# Minibinder changes against a DUF3592 domain-containing protein

The target is a DUF3592 domain-containing protein from Betaproteobacteria.

Target sequence: MSAGLQRTPPRSLLFAVWLLLGAPVLYYGAESIQGARDTLDSRHWPHVTGTIVKHETRGRRYCSVPVIHYTYVVRDNAFESSARVPGVEQCFRSEVASRVANSYPPGSSVRVYYDPQSPQNAALLPGYMTRSAWEGVVFFPMFFLGWLYWGSLLLKGLRSAPKVA

Starting minibinder: SEAKEFYRFFLSKARNDDGSYNRFKVFGYAQDAYFLAYIEAHQKGDLDDERAELLEEFLEVLAEAA

In silico complex, binder last:
Amino acid sequence: MSAGLQRTPPRSLLFAVWLLLGAPVLYYGAESIQGARDTLDSRHWPHVTGTIVKHETRGRRYCSVPVIHYTYVVRDNAFESSARVPGVEQCFRSEVASRVANSYPPGSSVRVYYDPQSPQNAALLPGYMTRSAWEGVVFFPMFFLGWLYWGSLLLKGLRSAPKVA
Amino acid sequence: SEAKEFYRFFLSKARNDDGSYNRFKVFGYAQDAYFLAYIEAHQKGDLDDERAELLEEFLEVLAEAA
């Protein structure tokens, strides 16, 4: 009986792992690209005067998310939103989070920018590029190309495998 | 301006003892300053007029710190 030799993982398993690792790359890339697109589109949004309702702060592991609630009226329909920027929320250290909350006292008036095709989508700071949007623009192409390169190596390995008769 | 005050404050947190910037920290602290300057422009009602200038100032600060 031949000795048990070193075994490489089966190629089908490597391909399954490659597909599995692609999911986070595509997910984070798509989220970041969508955030960047939303930011670029929001530069052209119309605005109305709205009213600040309240603040809250959601804690996360190493930072805080300031949440500013505001109301506004578009074409006789009332809306309420808490988005400061289009796309993915951004987490801040408490110094910045508290300054954000202090800038929007409850009951004060505020300029609200809204998507004219979907007025429930609104923001206070259109055109602000979040950290995740920057990461998407810079890192997603690099990771996606790396992922494709790794997949091409796996496919070369499959084509080079010895035939079994 | 108020933007310069924000940059002065936050970038001081990214300086090394020798006066150079920590490349790992400088981007994050500059973003904090940029964000607060963006909010100030919004509060003044100037955001539509100042958006491009705010971005240019941010990029200039990053270039100077490099």

Every structure and binding outcome here is a computed prediction, and none comes from measurement.

## Leu36→Phe and His42→Lys

On this prediction, Leu36→Phe with His42→Lys would make binding much weaker than in the starting design, which remains the parent. In the parent's helix 2, Leu36 rests against target Val96 and Arg99. Binder His42 nestles against target Tyr104, Leu124 and Leu125, hydrogen bonding to Tyr104 and the backbone of Arg111 and Leu124. The mutant cannot be placed reliably, so its contacts are unknown. A flexible lysine probably cannot reproduce the histidine ring's bonding geometry, though the bulkier Phe36 may also interfere.

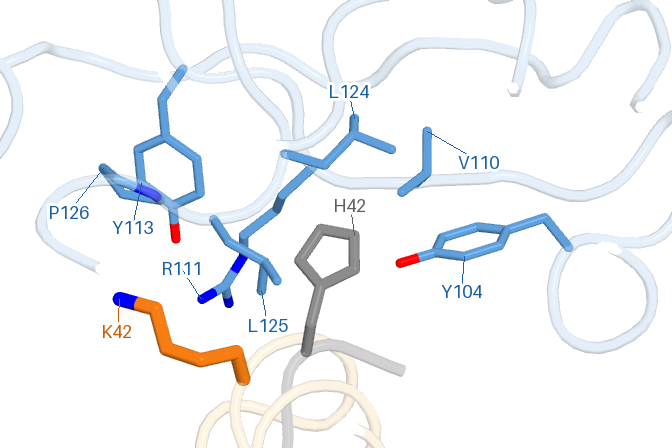
His42→Lys, with the old side chain in gray, the new one in orange, and target residues including Tyr104, Arg111 and Leu124 in blue. Each close-up shows one of several predicted models, with close polar atoms joined by dashes; some don't hold up in repeat predictions, and the text doesn't count them.

## Phe35→Met and His42→Ile

With Phe35→Met and His42→Ile, interaction with the target is predicted to be disfavoured, and the parent stays. Binder Met35 keeps phenylalanine's contacts with target Phe92, Leu125 and Tyr128 but misses Val100. Binder Ile42 lies against target Leu125 and Pro126 without any of histidine's hydrogen bonds, and binder Asp48 loses its bond to target Tyr113. Nonpolar contact alone seems a poor substitute for that polar network.

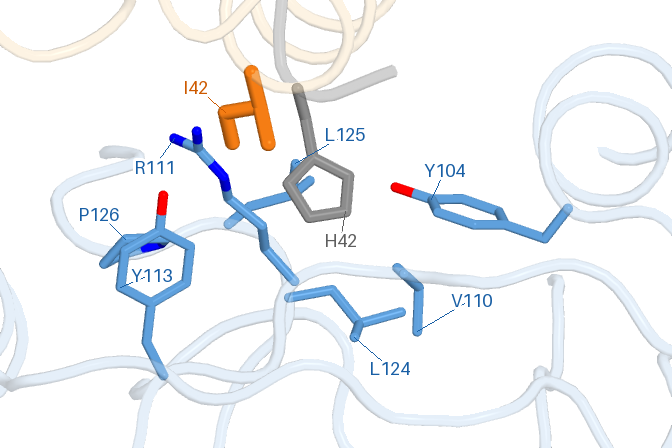
Binder His42→Ile beside target Tyr104, Leu125 and Pro126.

## His42→Phe and Leu47→Lys

For His42→Phe with Leu47→Lys, the computed result is a large loss of binding relative to the parent. No trustworthy complex emerges. Phenylalanine retains a ring at binder position 42 but lacks histidine's hydrogen-bonding nitrogens. In helix 3, lysine adds a charge where binder Leu47 grazes target Tyr113, Leu124, Leu125 and Pro126, a mostly nonpolar patch. Either change could be responsible.

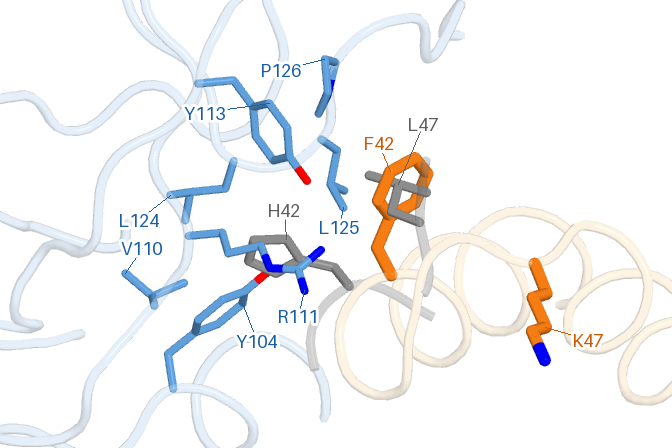
Binder His42→Phe and Leu47→Lys with target Tyr104, Tyr113, Leu124 and Pro126.

## Gln31→Phe and His42→Glu

According to the structural model, Gln31→Phe with His42→Glu greatly decreases binding. The mutant's position on the target is uncertain. Phenylalanine cannot make the hydrogen bond from Gln31, in binder helix 2, to target Arg131. Glutamate at binder position 42 is polar, but it has no ring and normally cannot donate a hydrogen bond, which may explain why it does not stand in for histidine.

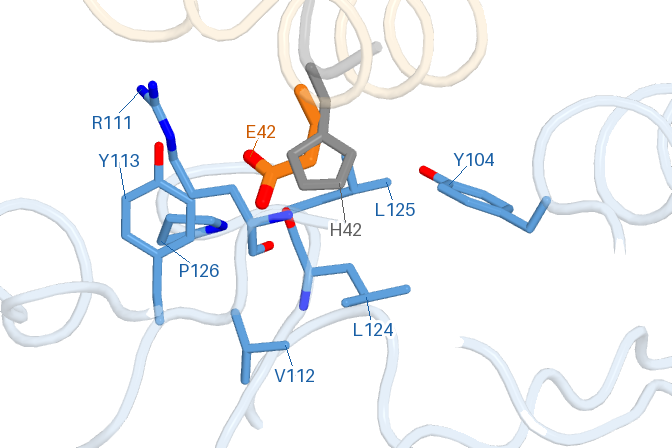
Binder His42→Glu, overlaid on the parent's pose, near target Tyr104, Arg111 and Leu124.

## His42→Ile and Gln43→Ala

The mutant carrying His42→Ile and Gln43→Ala is expected to lose much of its affinity. In the parent, Gln43 lies against target Ser103 and Tyr104 and hydrogen bonds to the Ser103 backbone. The changes strip polar groups from neighbouring helix 2 positions, and no dependable binding arrangement is found. Since the earlier Ile42 mutant still docks, losing Gln43 may compound the damage.

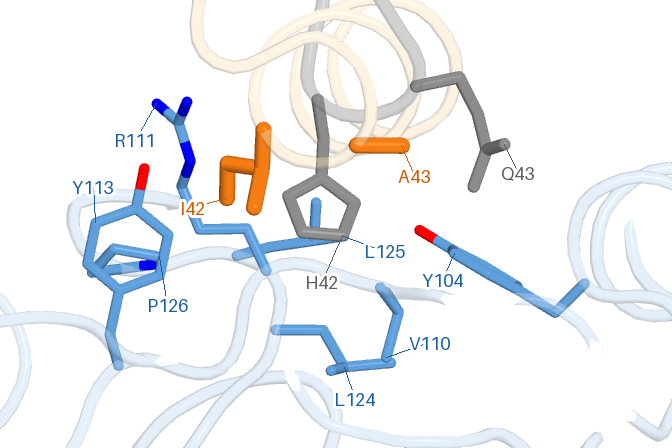
Binder His42→Ile and Gln43→Ala, overlaid on the parent's pose, with target Tyr104, Leu124 and Leu125.

## Lys13→Gly and Arg51→Ile

On this prediction, Lys13→Gly with Arg51→Ile would make binding far weaker. In the parent, Lys13 of helix 1 forms a salt bridge with target Glu95, while Arg51 of helix 3 lies along target Arg43 and hydrogen bonds to the backbone of target Pro126. The mutant has no reliable placement. Neither new residue can supply those polar interactions, and glycine may also loosen its helix.

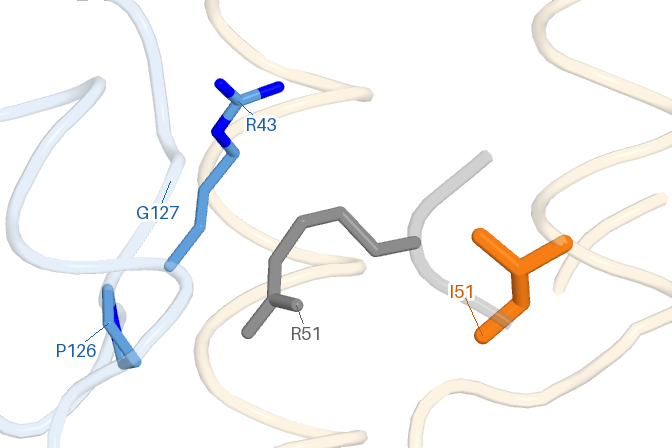
Binder Arg51→Ile, overlaid on the parent's pose, beside target Arg43, Pro126 and Gly127.

## Phe9→Tyr and Ile39→Val

With Phe9→Tyr and Ile39→Val, interaction with the target is predicted to be favoured, and this mutant becomes the parent. In binder helix 1, Phe9 only brushes target Glu95, whereas Tyr9 rests against it and forms a hydrogen bond. Binder Phe10 now reaches that glutamate too. In helix 2, Val39 keeps isoleucine's contacts with target Tyr104 and Leu125 but gives up Val100. Pairing a hydroxyl with a carboxylate plausibly explains the gain, although neither change is tested alone.

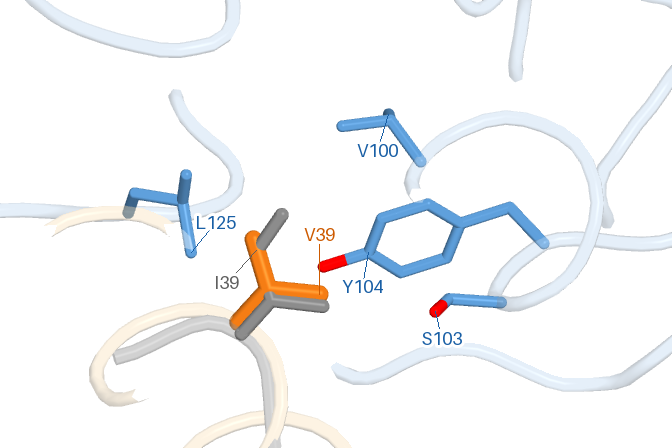
Binder Ile39→Val among target Val100, Ser103, Tyr104 and Leu125.

## Phe6→Gln and Phe35→Tyr

For Phe6→Gln with Phe35→Tyr, computed binding is roughly on a par with the parent, so neither change is kept. In binder helix 1, Gln6 hydrogen bonds to target Arg99, which Phe6 hardly reaches. Binder Tyr35 adds a hydrogen bond to target Arg84 and retains Phe92, Val100, Leu125 and Tyr128 as target neighbours, but not Val96. Binder Phe10 also leaves target Glu95. The gains and losses may cancel.

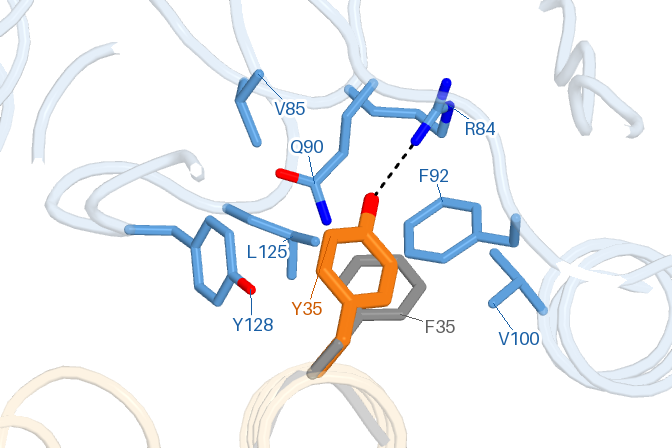
Binder Phe35→Tyr with target Arg84, Phe92, Val100, Leu125 and Tyr128.

## Gln31→Glu and Arg51→Ala

According to the structural model, Gln31→Glu with Arg51→Ala sharply decreases binding. Binder Glu31 turns a simple contact with target Arg131 into a salt bridge and hydrogen bonds to target Gln90. Binder Ala51, however, gives up target Arg43 and Pro126. Helix 1 contacts also shift: binder Glu2 gains a salt bridge with target Arg99, while binder Tyr9 and Phe10 lose target Glu95 and Val96, respectively. The new charge pairs apparently cannot cover these losses.

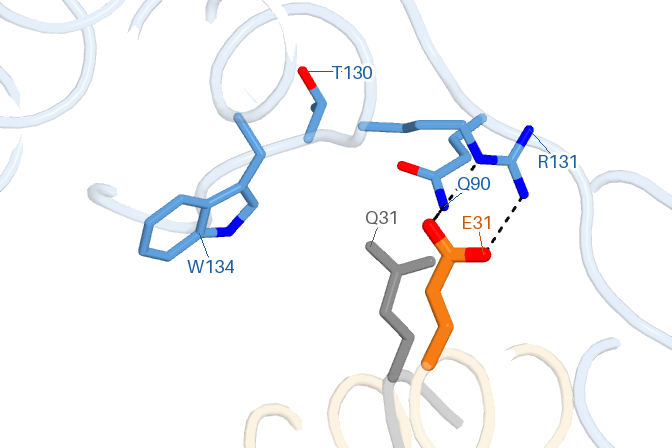
Binder Gln31→Glu near target Gln90, Arg131 and Trp134.

## Phe27→Arg and Leu59→Met

The mutant with Phe27→Arg and Leu59→Met loses a great deal of predicted affinity. In the parent, Phe27 of helix 2 sits against target Trp134, and Leu59 of helix 3 skims the same residue. Neither replacement holds a lasting contact, and arginine may be repelled by nearby target Arg131. Binder Tyr9 and Phe10 again lose target Glu95 and Val96, an effect that the local contacts do not explain.

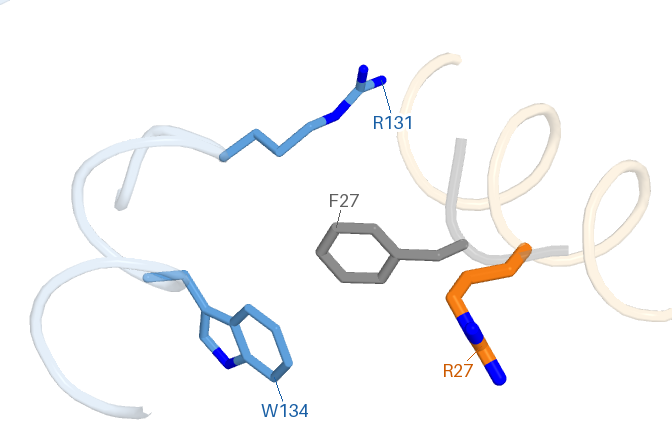
Binder Phe27→Arg beside target Arg131 and Trp134.

## Gln31→Glu and Phe35→Tyr

On this prediction, Gln31→Glu with Phe35→Tyr would make binding stronger, and both changes join Tyr9 and Val39 in the new parent. Binder position 31 exchanges its contact with target Arg131 for a hydrogen bond to target Tyr128. Binder Tyr35 again bonds to target Arg84 while its ring stays among target Phe92, Val100, Leu125 and Tyr128. These bonds seem to outweigh the departure of binder Phe27 and Phe58 from target Trp134, and of binder Phe10 from target Glu95.

Each change has already appeared with another partner without a gain, so neither earns sole credit. The comparison does point to Arg51→Ala as the likelier cause of the earlier Glu31 mutant's loss.

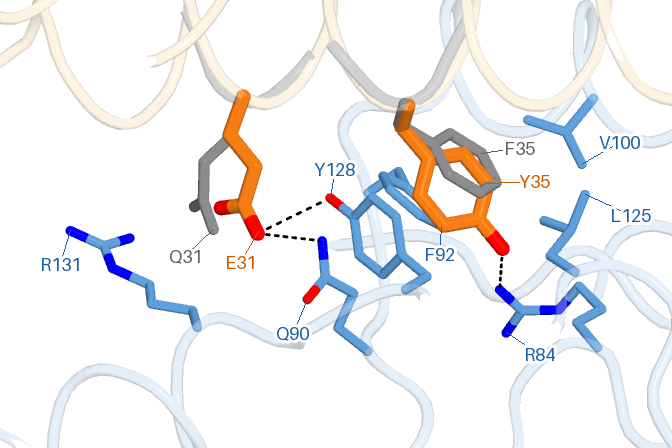
Binder Phe35→Tyr and Gln31→Glu with target Arg84, Phe92, Tyr128 and Arg131.

## Glu2→Lys and His42→Lys

With Glu2→Lys and His42→Lys, interaction is predicted to be strongly disfavoured relative to the new parent. The mutant finds no convincing position on the target. Binder Glu2, in helix 1, has no persistent target contact in the parent, so suspicion falls mainly on losing histidine's bonds to target Tyr104, Arg111 and Leu124. A longer-range effect of the charge reversal remains possible.

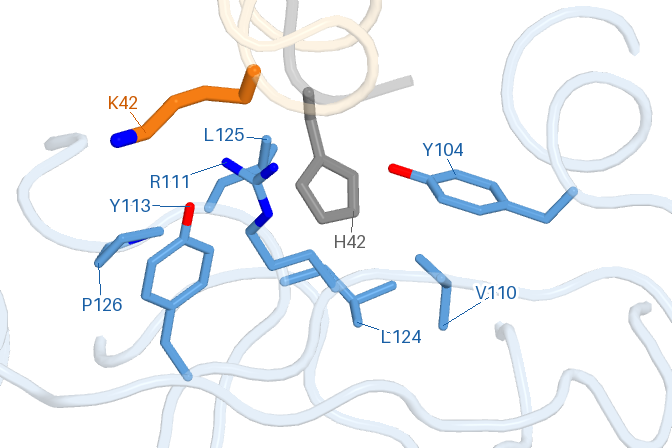
Binder His42→Lys among target Tyr104, Arg111, Leu124 and Leu125.

## Lys13→Leu and Gly45→Ser

For Lys13→Leu with Gly45→Ser, the computed result is a steep loss of binding against the parent. In this parent, Lys13 has only a glancing contact with target Glu95, as does Gly45 with target Arg111. These contacts do not explain the loss, and the mutant cannot be docked reliably. Gly45 lies in the loop between binder helices 2 and 3, which may need a backbone shape that glycine adopts most easily.

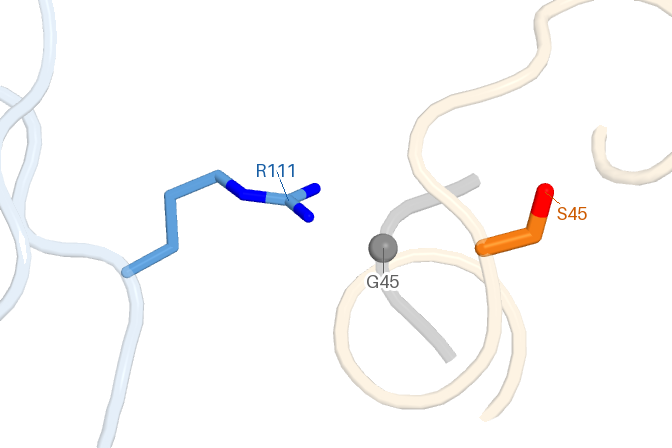
Binder Gly45→Ser next to target Arg111.

## Phe27→Leu and Arg51→Gln

According to the structural model, Phe27→Leu with Arg51→Gln greatly decreases binding. Binder Phe27 now only skims target Arg131, and Leu27 makes no stable contact. The shorter Gln51 scarcely reaches target Arg43, Pro126 and Gly127, and arginine's backbone hydrogen bond is gone. Packing is also lost between binder Asp48 and target Tyr113, and between binder Tyr9 and target Glu95. Position 51 appears to need arginine's reach as well as its polarity.

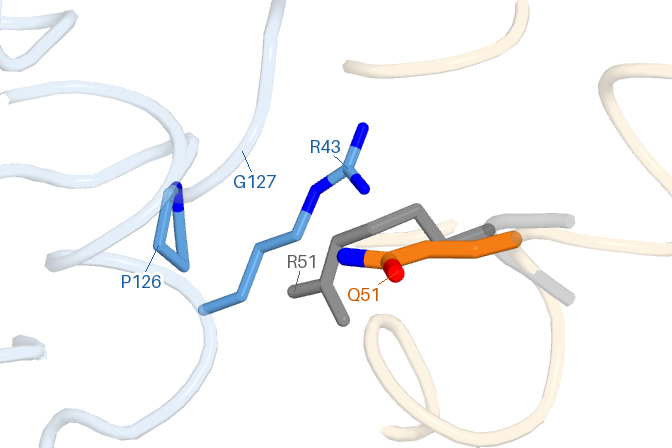
Binder Arg51→Gln beside target Arg43, Pro126 and Gly127.

## Tyr34→His and Leu36→Tyr

The mutant combining Tyr34→His and Leu36→Tyr is expected to lose affinity heavily. In the parent's helix 2, Tyr34 leans on target Tyr128, and Leu36 on target Val96 and Arg99. No credible bound structure is available for comparison. Histidine offers less nonpolar surface than tyrosine, and a ring may crowd position 36. Crowding would also fit the Leu36→Phe mutant, though both cases include a second change.

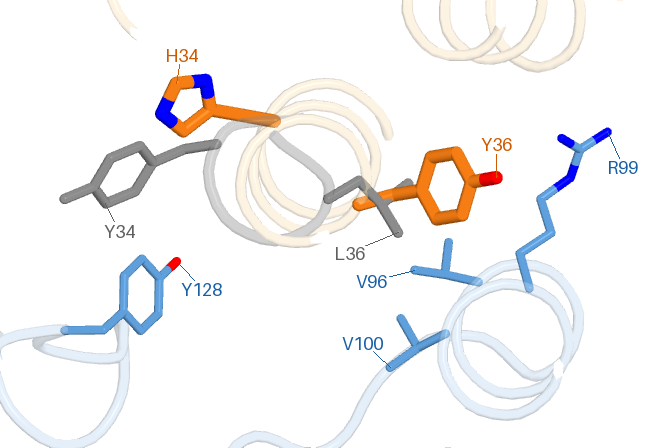
Binder Leu36→Tyr and Tyr34→His with target Val96, Arg99, Val100 and Tyr128.

## His42→Tyr and Leu47→Phe

On this prediction, His42→Tyr with Leu47→Phe would make binding much weaker. Binder Tyr42 touches target Tyr113, Leu125 and Pro126 and bonds to the Pro126 backbone, abandoning histidine's bonds to target Tyr104, Arg111 and Leu124. Binder Phe47 loses leucine's contact with target Pro126. The salt bridge from binder Asp48 to target Arg111 disappears, as does the bond from binder Tyr9 to target Glu95. The larger rings probably cannot fit without disturbing the wider interface.

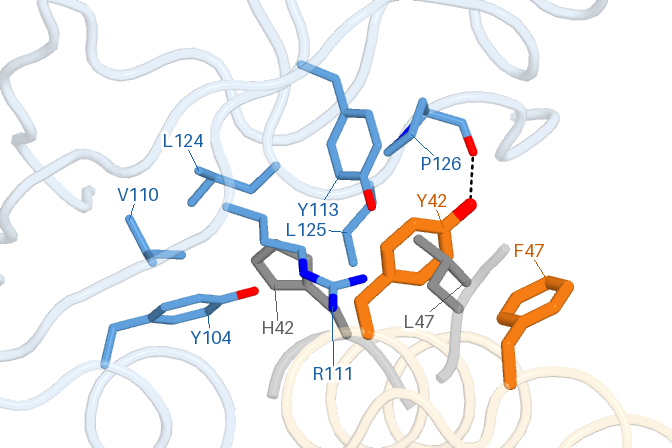
Binder His42→Tyr and Leu47→Phe among target Tyr104, Arg111, Tyr113 and Pro126.

## Gly45→Glu and Arg51→Trp

With Gly45→Glu and Arg51→Trp, interaction is predicted to be heavily disfavoured, and the parent stays. Binder Glu45 might in principle pair with target Arg111, but the complex is too uncertain to show this. Replacing glycine may strain the binder's loop, and a rigid tryptophan is unlikely to reproduce arginine's bond to the backbone of target Pro126.

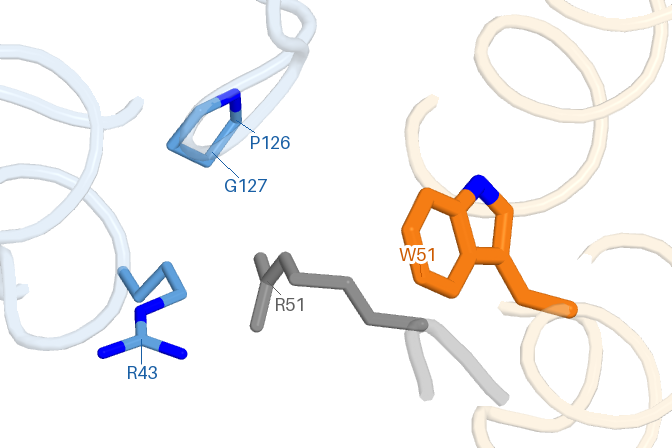
Binder Arg51→Trp, overlaid on the parent's pose, near target Arg43, Pro126 and Gly127.

## The resulting design

The best design overall carries Phe9→Tyr, Gln31→Glu, Phe35→Tyr and Ile39→Val. Its interface is modelled with confidence, and it is predicted to bind far better than the starting design.

Final sequence: SEAKEFYRYFLSKARNDDGSYNRFKVFGYAEDAYYLAYVEAHQKGDLDDERAELLEEFLEVLAEAA

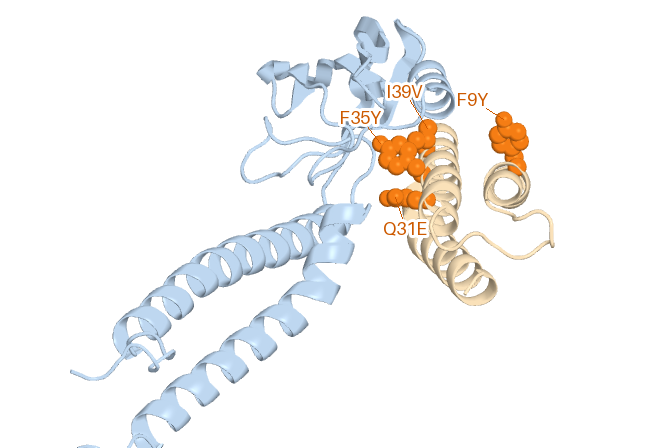
The whole final complex, with the target in pale blue, the binder in pale orange and side chains that differ from the start as orange spheres.

## What this target wants from a binder

The predictions favour keeping binder His42 and Arg51, both of which hydrogen bond to target backbone. Position 42 appears to need a compact polar ring beside target Tyr104, Arg111 and Leu124, and position 51 a long donor that reaches target Pro126. Every mutant replacing either fares worse, although each also carries another change.

Along binder helix 2, the favoured design sets the aromatic Tyr34, Tyr35 and Tyr38 against target Tyr128, and the aliphatic Leu36 and Val39 against target Val96 and Leu125, respectively. Around this core, binder Asp32 and Asp48 pair with target Arg93 and Arg111, and binder Gln43 bonds to the backbone of target Ser103.

The predicted gains accompany conservative changes that add hydrogen bonds: binder Tyr9 to target Glu95, binder Glu31 to target Tyr128, and binder Tyr35 to target Arg84. More tentatively, the predictions argue against rings at binder positions 36 and 47, positive charges at 27 and 47, and replacing the loop residue Gly45.